# Binding a DHHA1 domain surface, change by change

The surface this binder covers is a stretch of β-strands, bordered by a helix and by loops rich in glycine and basic residues. It belongs to the target, a DHHA1 domain-containing protein from flowering plants (Mesangiospermae). A 91-residue minibinder meets it with strands, loops and its third helix.

Target sequence: MQKAVKVATEMADTAIADGKAFCISPIDVGLDPAAAREAVVKVMEKKGLPIMVFSKDAVTNKAVVYAGVPVNGDTSKGLEVSEWLTAALGPIKGRCGKGKGGLAQGQGTHATHMKEAMDIATEFASMKLR

Starting binder: SEEEELREIRRLARRVVEAFRRLGISEAAAEKVEEAVEKGYPFLIFDPRTGKLYVDPAFGGEDAFEDEEAREFAIEQLRQVLRELEEAERQ

Backbone model:
């Protein structure tokens, strides 16, 4: 639980040091959406940037994906959390619900394609936040 | 329609709850399904490895199922859980 928050925070720090306006982070919380949400919320509180976290379970080939976009300031320009998550979920055959308050959640059943999903999430956010 | 989708949600949830109880996998998971329908939590994911069903109340609430997208999402999630339980029953 708290280890996932630490990993996501370190990934966010790396993204900031690299000059990125968003963070994409794998985490290891299995299929637990509450743990994934905590990582997203804590990173947004501490660092103030959009973040998407991915957690997979290799045995079931399922993944949980959680995204957050701060609802204030420059970080909300052009990046809408539900659109971002929907784009990322494509490679893992995922679905998400409608986002709320800058947060959105989804799950997919082709977790072996998670790297491609993370690449699409990166491309989407890079284009929207230019 | 909204009424048709709500009836489908309730029907699927009853089948899922019955399957959980019949298979003896987890009463806690069955209670989580009942809670999700009662309180309007459209996100559900089942982990057959642990027998745990997760819900996410952060996106739910009394009026959540007034939204068509939420109802369709819940239906899809319940169908997925039911497929997984029926597959487990055959083994």
């Amino acid at each position: 639980m708290q280890k996932a928050v630490k990993v996501a925070t370190e990934m966010a720090d790396t993204a900031i040091a690299d000059g990125k306006a968003f963070c994409i982070s794998p985490i290891d919380v299995g299929l637990d959406p509450a743990a994934a949400r905590e990582a997203v919320v804590k990173v947004m509180e501490k660092k103030g940037l959009p973040i998407m976290v991915f957690s997979k379970d290799a045995v079931t080939n399922k993944a949980v994906v959680y995204a957050g976009v701060p609802v204030n300031g420059d970080t909300s320009k052009g990046l809408e959390v539900s659109e971002w998550l929907t784009a990322a979920l494509g490679p893992i055959k995922g679905r998400c619900g409608k986002g709320k308050g800058g947060l959105a959640q989804g799950q997919g059943t082709h977790a072996t394609h998670m790297k491609e999903a993370m690449d699409i999430a990166t491309e989407f956010a890079s284009m929207k936040l230019r | 329609s909204e009424e048709e989708e709500l009836r489908e949600i309730r029907r699927l949830a009853r089948r899922v709850v019955e399957a959980f109880r019949r298979l003896g996998i987890s009463e806690a998971a069955a209670e989580k399904v009942e809670e999700a329908v009662e309180k309007g939590y459209p996100f559900l994911i089942f982990d057959p490895r642990t027998g745990k069903l997760y819900v996410d109340p952060a996106f739910g609430g009394e009026d959540a199922f007034e939204d068509e997208e939420a109802r369709e999402f819940a239906i899809e999630q319940l169908r997925q859980v039911l497929r997984e339980l029926e597959e487990a029953e055959r083994q």

The structures and binding effects described here all come from computation, and none is measured.

In the starting model, binder L44 and F46, on the first strand, make backbone hydrogen bonds to target Q107 and K62. Binder D56 and F59 reach from a loop to target Y66 and Q105, while binder F73 rests against target R95 and C96. Each candidate alters the current lead, initially this starting binder.

## L44Y

True or false: with L44Y, the binder is expected to hold the target less well than the current lead does?

Prediction: True, it binds far less well.

Binder L44 bonds to target Q107 through its backbone, and tyrosine preserves that bond. Farther along, binder P48 loses touch with target T60. These contacts hardly explain so large a drop; perhaps the bulky ring fits poorly within the binder itself. Leucine stays.

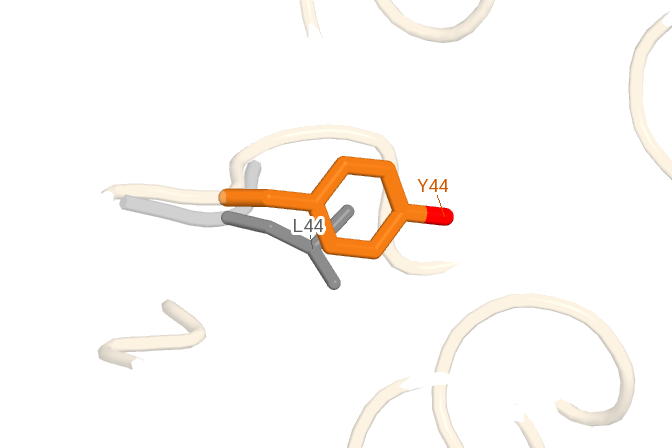
L44Y, with the old side chain gray and the new one orange; target residues, blue in close-ups, are too distant to appear here. Only one of the repeated predictions is pictured each time, with dashes for its possible hydrogen bonds; the text counts only contacts that most of the models share.

## F43V

What is the expected binding outcome of F43V?

Prediction: Probably diminished binding.

From its loop, binder F43 lies against target P33, Q105 and Q107. The smaller valine only grazes Q105, and binder I45 trades target L31 for P33 and V64. The lost packing may go uncompensated in this candidate, which is set aside.

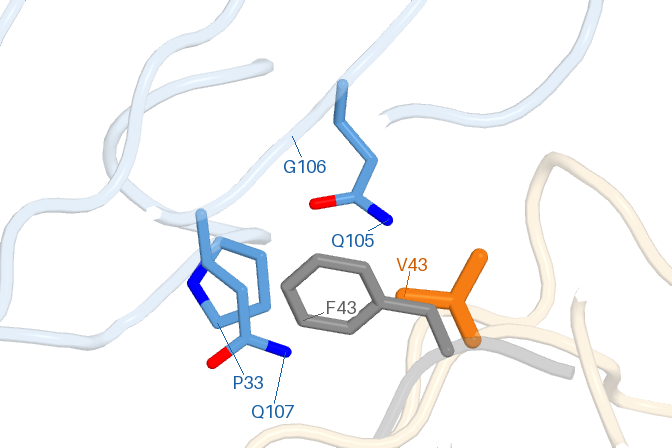
F43V beside target P33, Q105, G106 and Q107.

## A70D

In which direction does A70D shift affinity for the target?

Prediction: Upward; affinity likely rises.

Binder A70, on the third helix, has no lasting contact with the target. Aspartate hydrogen-bonds to the backbone of target K98, and binder F43 gains contact with target V64. A carboxylate is a good acceptor for an exposed backbone amide, so the new bond plausibly ties the helix to this target loop. The candidate becomes the current lead.

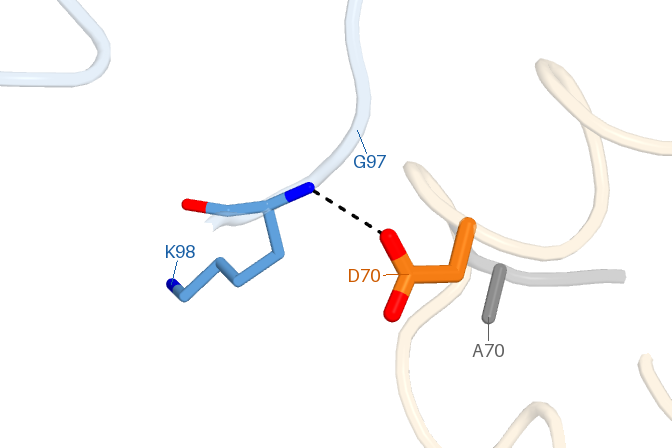
A70D beside target G97 and K98.

## I45M+P48M+F59Y

Would you expect I45M+P48M+F59Y to destabilise the complex?

Prediction: Yes, the complex is likely much less stable.

On the binder's first strand, M45 keeps target L31 and Q107 but loses K62. In the following loop, M48 gives up proline's contact with target T60. Binder Y59 lies against target G97, G99 and A104, leaving Y66, K100, L103 and Q105. A salt bridge appears between binder D67 and target K98, but seemingly cannot offset the losses. No single change can be blamed, and none is kept.

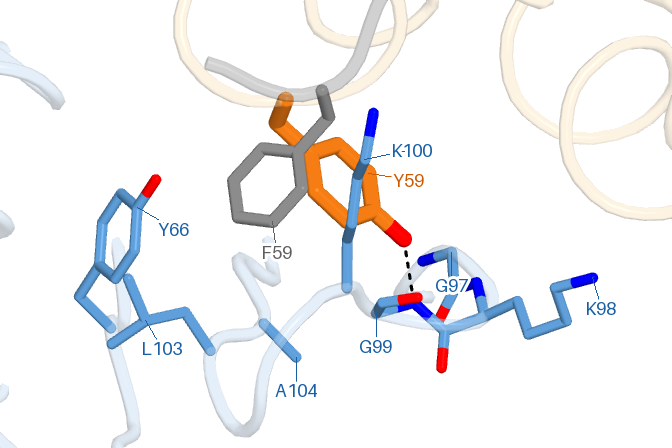
F59Y among target Y66, G97 to K100, L103 and A104.

## F59Q

Should F59Q go into an affinity-maturation round?

Prediction: It is optional; binding seems about the same.

Binder F59 nestles among target Y66, G99, K100 and L103 to Q105, whereas glutamine touches only Q105. The ring apparently contributes less than its broad contact suggests, perhaps because a polar side chain is also comfortable here. The current lead retains F59.

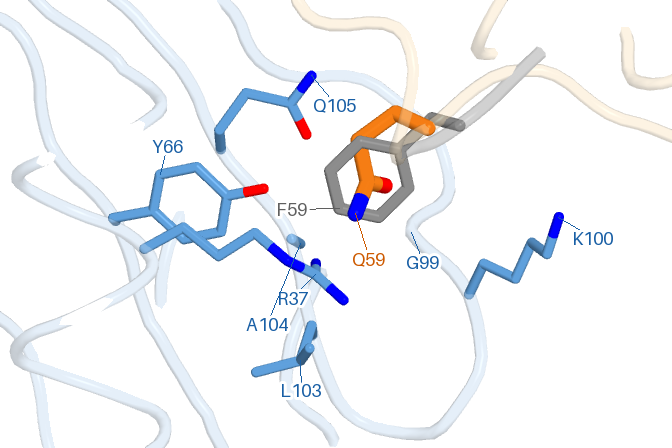
F59Q with target R37, Y66, G99, K100 and L103 to Q105.

## L44Y+D56A

True or false: L44Y+D56A leaves modelled binding weaker than in the current lead?

Prediction: True, it is far weaker.

Binder D56 hydrogen-bonds to target Y66 and touches P33 and Q105. An alanine side chain cannot make that bond, but this candidate has no reliable placement on the target, so its contacts are unknown. Since L44Y is already damaging alone, the cost of D56A remains unclear. Both are dropped.

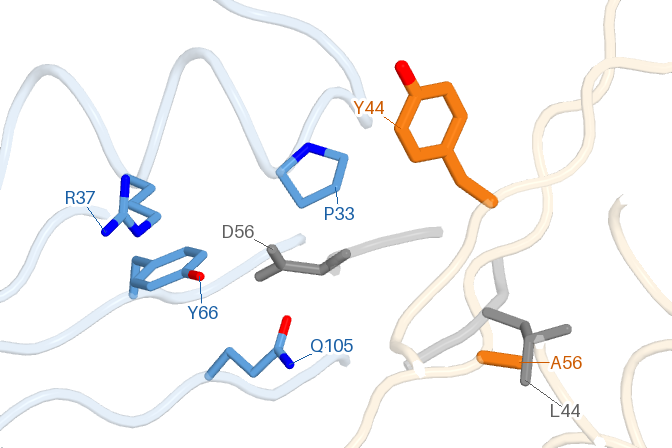
L44Y+D56A laid onto the earlier design's pose, with target P33, R37, Y66 and Q105.

## L44F+F59W+Q77F

What should we expect of binding with L44F+F59W+Q77F?

Prediction: Probably greatly diminished binding.

Binder F44 retains the backbone bond to target Q107. Binder W59 keeps phenylalanine's neighbours and adds a hydrogen bond to target Y66. On the third helix, F77 still touches target Q107 but loses glutamine's hydrogen bond to it. That loss may matter, as may another aromatic ring at binder position 44, though the effects cannot be separated. The current lead stands.

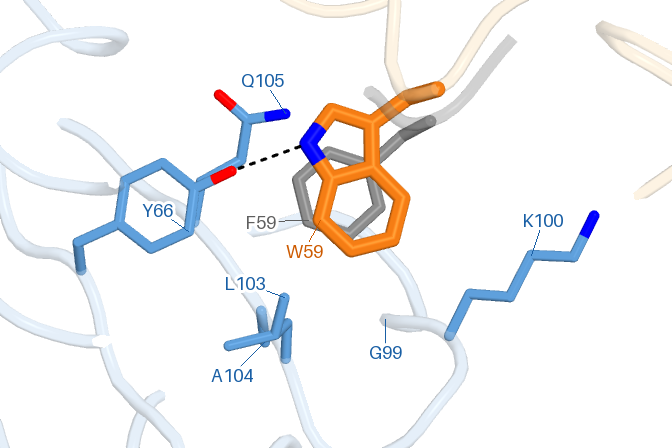
F59W among target Y66, G99, K100 and L103 to Q105.

## Y54F+D67W

Which way does affinity move with Y54F+D67W?

Prediction: Neither way; affinity is likely about unchanged.

On the binder's second strand, F54 covers target L31, D32 and P33 just as tyrosine does, suggesting that the hydroxyl is dispensable. Binder loop residue 67 leans on target K98 as either aspartate or tryptophan, so the extra bulk finds no new partner. Neither change is carried forward.

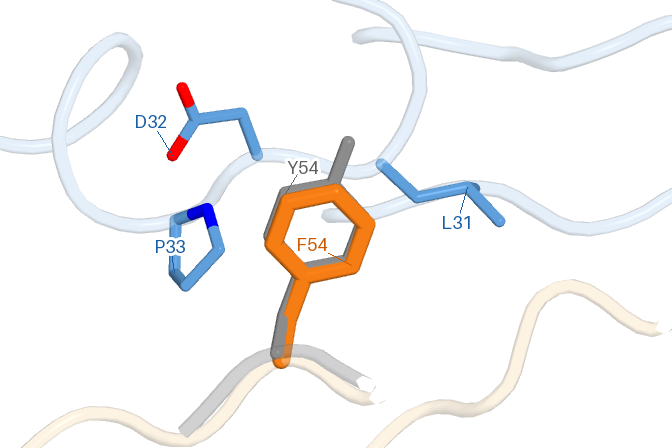
Y54F beside target L31, D32 and P33.

## D56P

Is D56P likely to destabilise the complex?

Prediction: Yes, and probably severely.

Proline lacks the carboxylate through which binder D56 bonds to target Y66, and it also restricts the loop's backbone. Either effect could matter; the modelled binder finds no dependable position from which to judge. Aspartate stays.

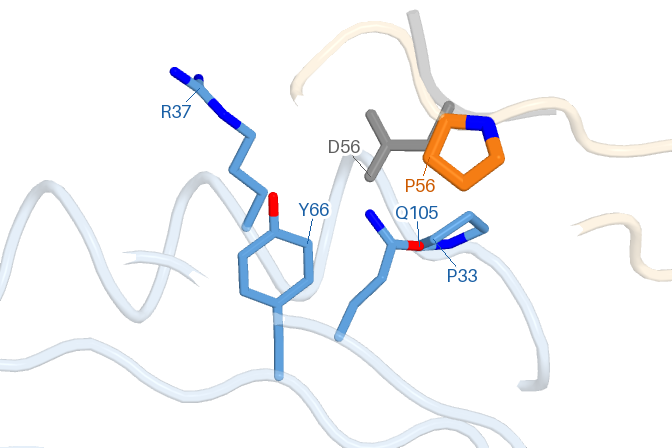
D56P with target P33, R37, Y66 and Q105.

## I45L+F73E

Does I45L+F73E belong in an affinity-maturation round?

Prediction: No; it seems to undermine binding badly.

Binder L45 keeps target L31 but loses K62 and Q107. Binder F73 spreads across target R95, C96, G97 and G106, whereas glutamate meets only R95, forming a salt bridge. The bond from binder D70 to target K98 also disappears. Glycines leave flat backbone exposed, which a ring probably covers better than a charged group, although I45L may share the blame. Both are discarded.

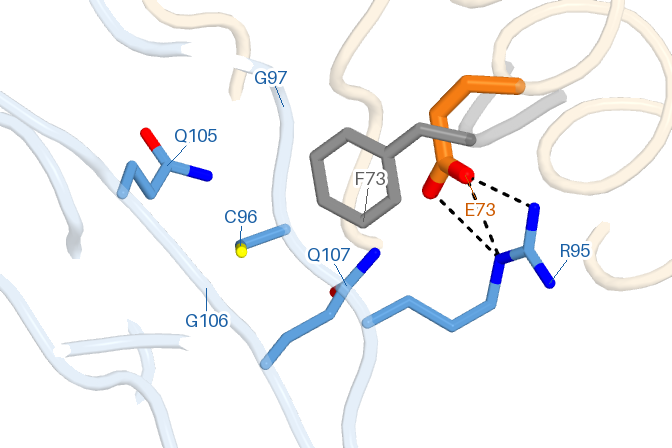
F73E with target R95 to G97 and Q105 to Q107.

## F43A+Q80R

True or false: with F43A+Q80R, predicted binding falls below that of the current lead?

Prediction: False; it binds better now.

Binder A43 only brushes target Q105 and Q107, while binder I45 takes over the ring's contacts with target P33 and V64 and lets go of K62. On the third helix, R80 settles against target T109, which glutamine scarcely reaches. Given the setback with F43V, arginine's longer reach is a tempting explanation, but neither change is tested alone. Both join A70D in the current lead.

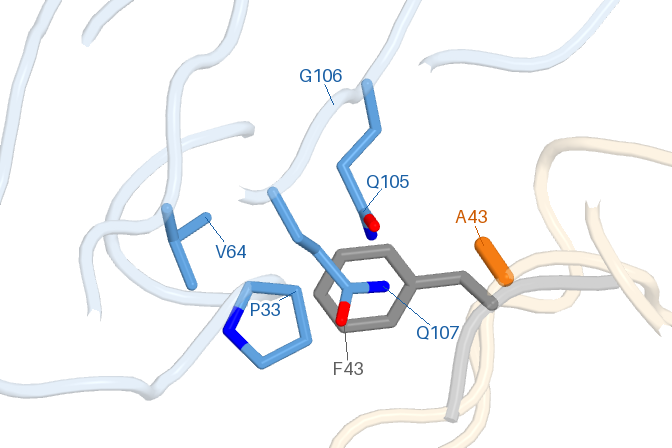
F43A with target P33, V64 and Q105 to Q107.

## D67E+F73Q

What is the likely effect of D67E+F73Q on binding?

Prediction: Probably much weaker binding.

In the current lead, binder D67 touches target K98, and binder F73 covers target R95, C96 and G97. The candidate's placement is too uncertain to assign new contacts. Because position 67 appears to tolerate even tryptophan, losing the ring at 73 is the likelier cause. Neither change is adopted.

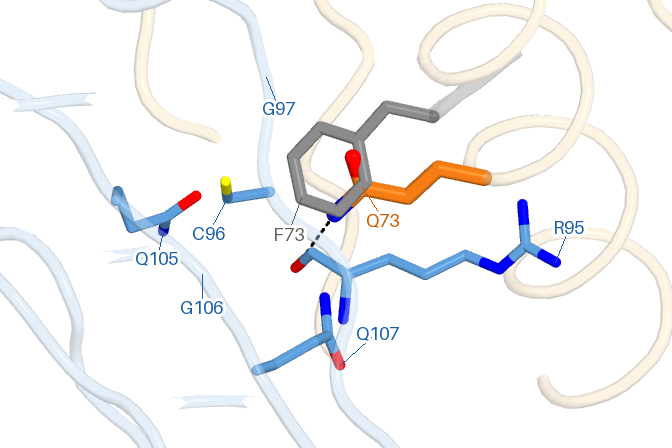
F73Q with target R95 to G97 and Q105 to Q107.

## L44F+F59Y

In which direction would L44F+F59Y move affinity?

Prediction: Downward; affinity likely drops sharply.

Binder F44 maintains the backbone bond to target Q107. Binder Y59 gains hydrogen bonds to the backbone of target G97 and G99 but leaves Y66, K100 and L103. Either change could be responsible, though the result again fits poor tolerance of a ring at 44. The current lead is retained.

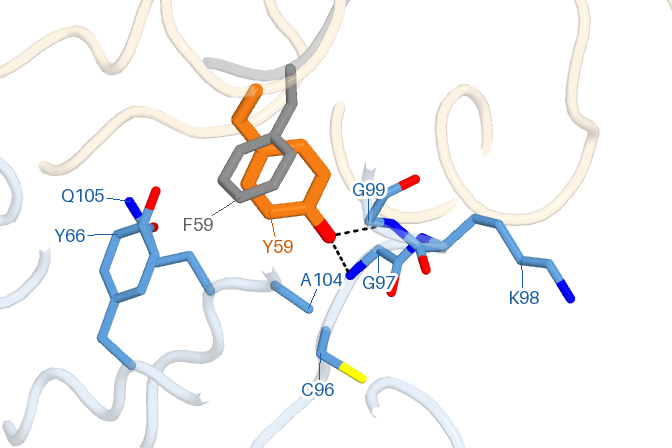
F59Y with target Y66, C96 to G99, A104 and Q105.

## Y54H+Q77I+E84Q

Would you expect a less stable complex from Y54H+Q77I+E84Q?

Prediction: Yes, likely far less stable.

Histidine offers a smaller, more polar ring where binder Y54 covers target L31 to P33. Isoleucine replaces an amide beside target Q107, and E84Q removes the charge behind the third helix's salt bridge to target K62. Any of these might hurt, but no trustworthy bound arrangement emerges to distinguish them. None is kept.

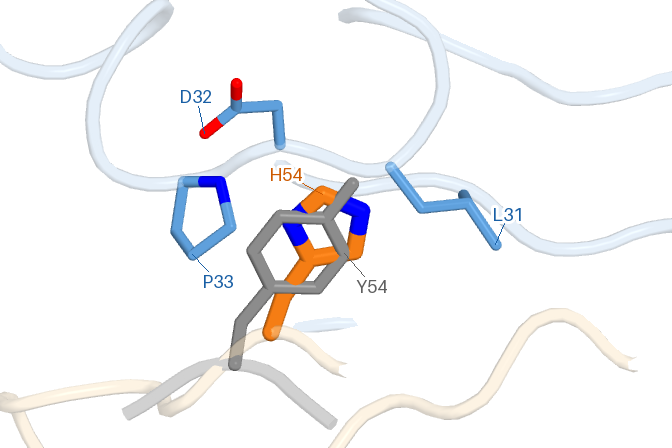
Y54H with target L31, D32 and P33.

## P57E+F59Q+Q77N

Should affinity maturation take up P57E+F59Q+Q77N?

Prediction: Yes; it seems to boost binding.

Binder loop position 57 makes no persistent target contact before or after. Binder Q59 exchanges broad packing for hydrogen bonds to target Y66 and the backbone of L103, while still touching A104. The shorter binder N77 only skims target Q107, which gains a hydrogen bond from binder R80. F59Q alone is roughly neutral in an earlier lead, so the gain may depend on its companions or on the changed background. All three enter the current lead.

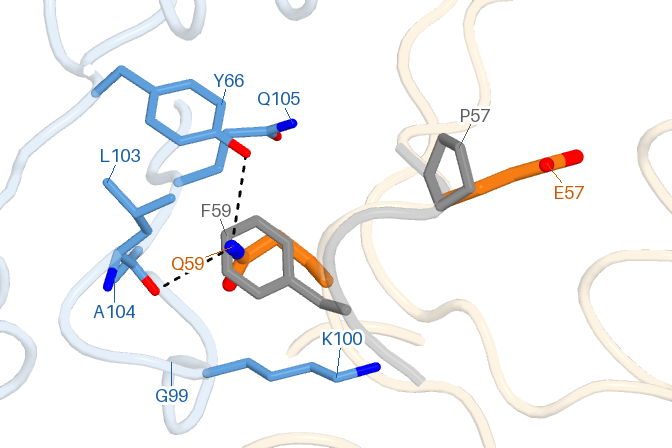
P57E+F59Q with target Y66, G99, K100 and L103 to Q105.

## D56Q+E76M

True or false: D56Q+E76M is expected to bind less well than the current lead?

Prediction: True, by a wide margin.

Binder D56 now forms a salt bridge with target R37 and hydrogen bonds with Y66 and Q105. Glutamine makes none of these, and binder Q59 loses its bond to target L103. On the third helix, M76 rests against target R95 more fully than glutamate does. The disrupted polar network is the likelier cause, though the changes are not separated. The current lead stays.

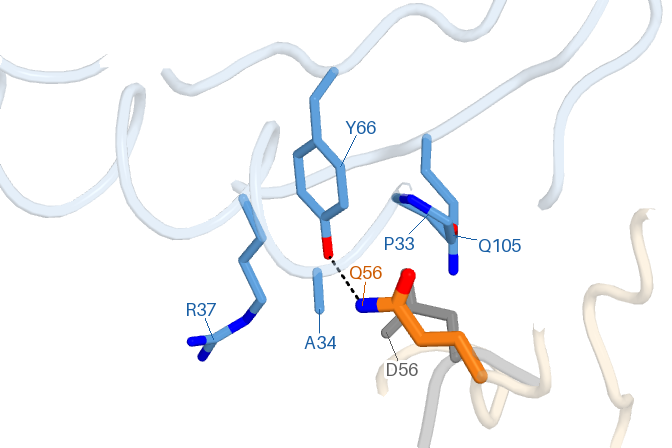
D56Q with target P33, A34, R37, Y66 and Q105.

## The resulting design

The best design overall carries F43A+P57E+F59Q+A70D+Q77N+Q80R and is predicted to bind far better than the starting binder.

Final sequence: SEEEELREIRRLARRVVEAFRRLGISEAAAEKVEEAVEKGYPALIFDPRTGKLYVDEAQGGEDAFEDEEDREFAIENLRRVLRELEEAERQ

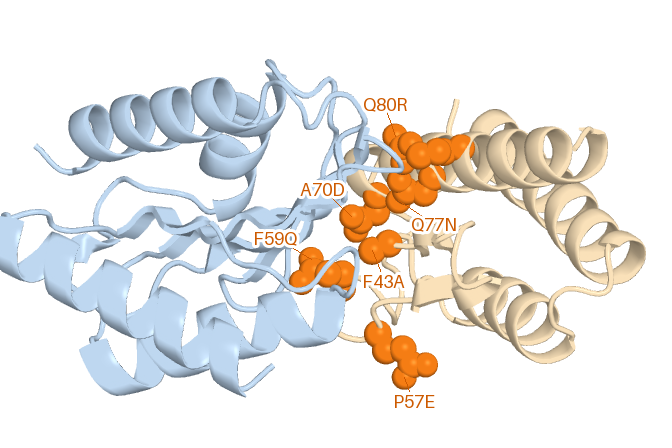
The whole final complex, with the target pale blue, the binder pale orange and side chains that differ from the start as orange spheres.

## What this target wants

The predictions favor a binder strand whose backbone bonds to target Q107 and K62, with leucine retained at 44 and isoleucine at 45. At binder position 54, either tyrosine or phenylalanine seems to cover target L31 to P33. In the following loop, they favor aspartate at 56, facing target R37, Y66 and Q105, while 59 accepts phenylalanine or a hydrogen-bonding glutamine.

Along the binder's third helix, the favored arrangement has aspartate at 70 for the backbone of target K98, phenylalanine at 73 over the glycine-rich patch, arginine at 80 for target Q107 and T109, and glutamate at 84 for target K62. Only A70D shows a predicted gain on its own.

The predictions argue against aromatic residues at binder position 44 and against replacing D56, most directly with proline. On the weaker evidence of combined changes, they also disfavor polar replacements for F73 and tyrosine or tryptophan at 59, even where these add a salt bridge or hydrogen bond.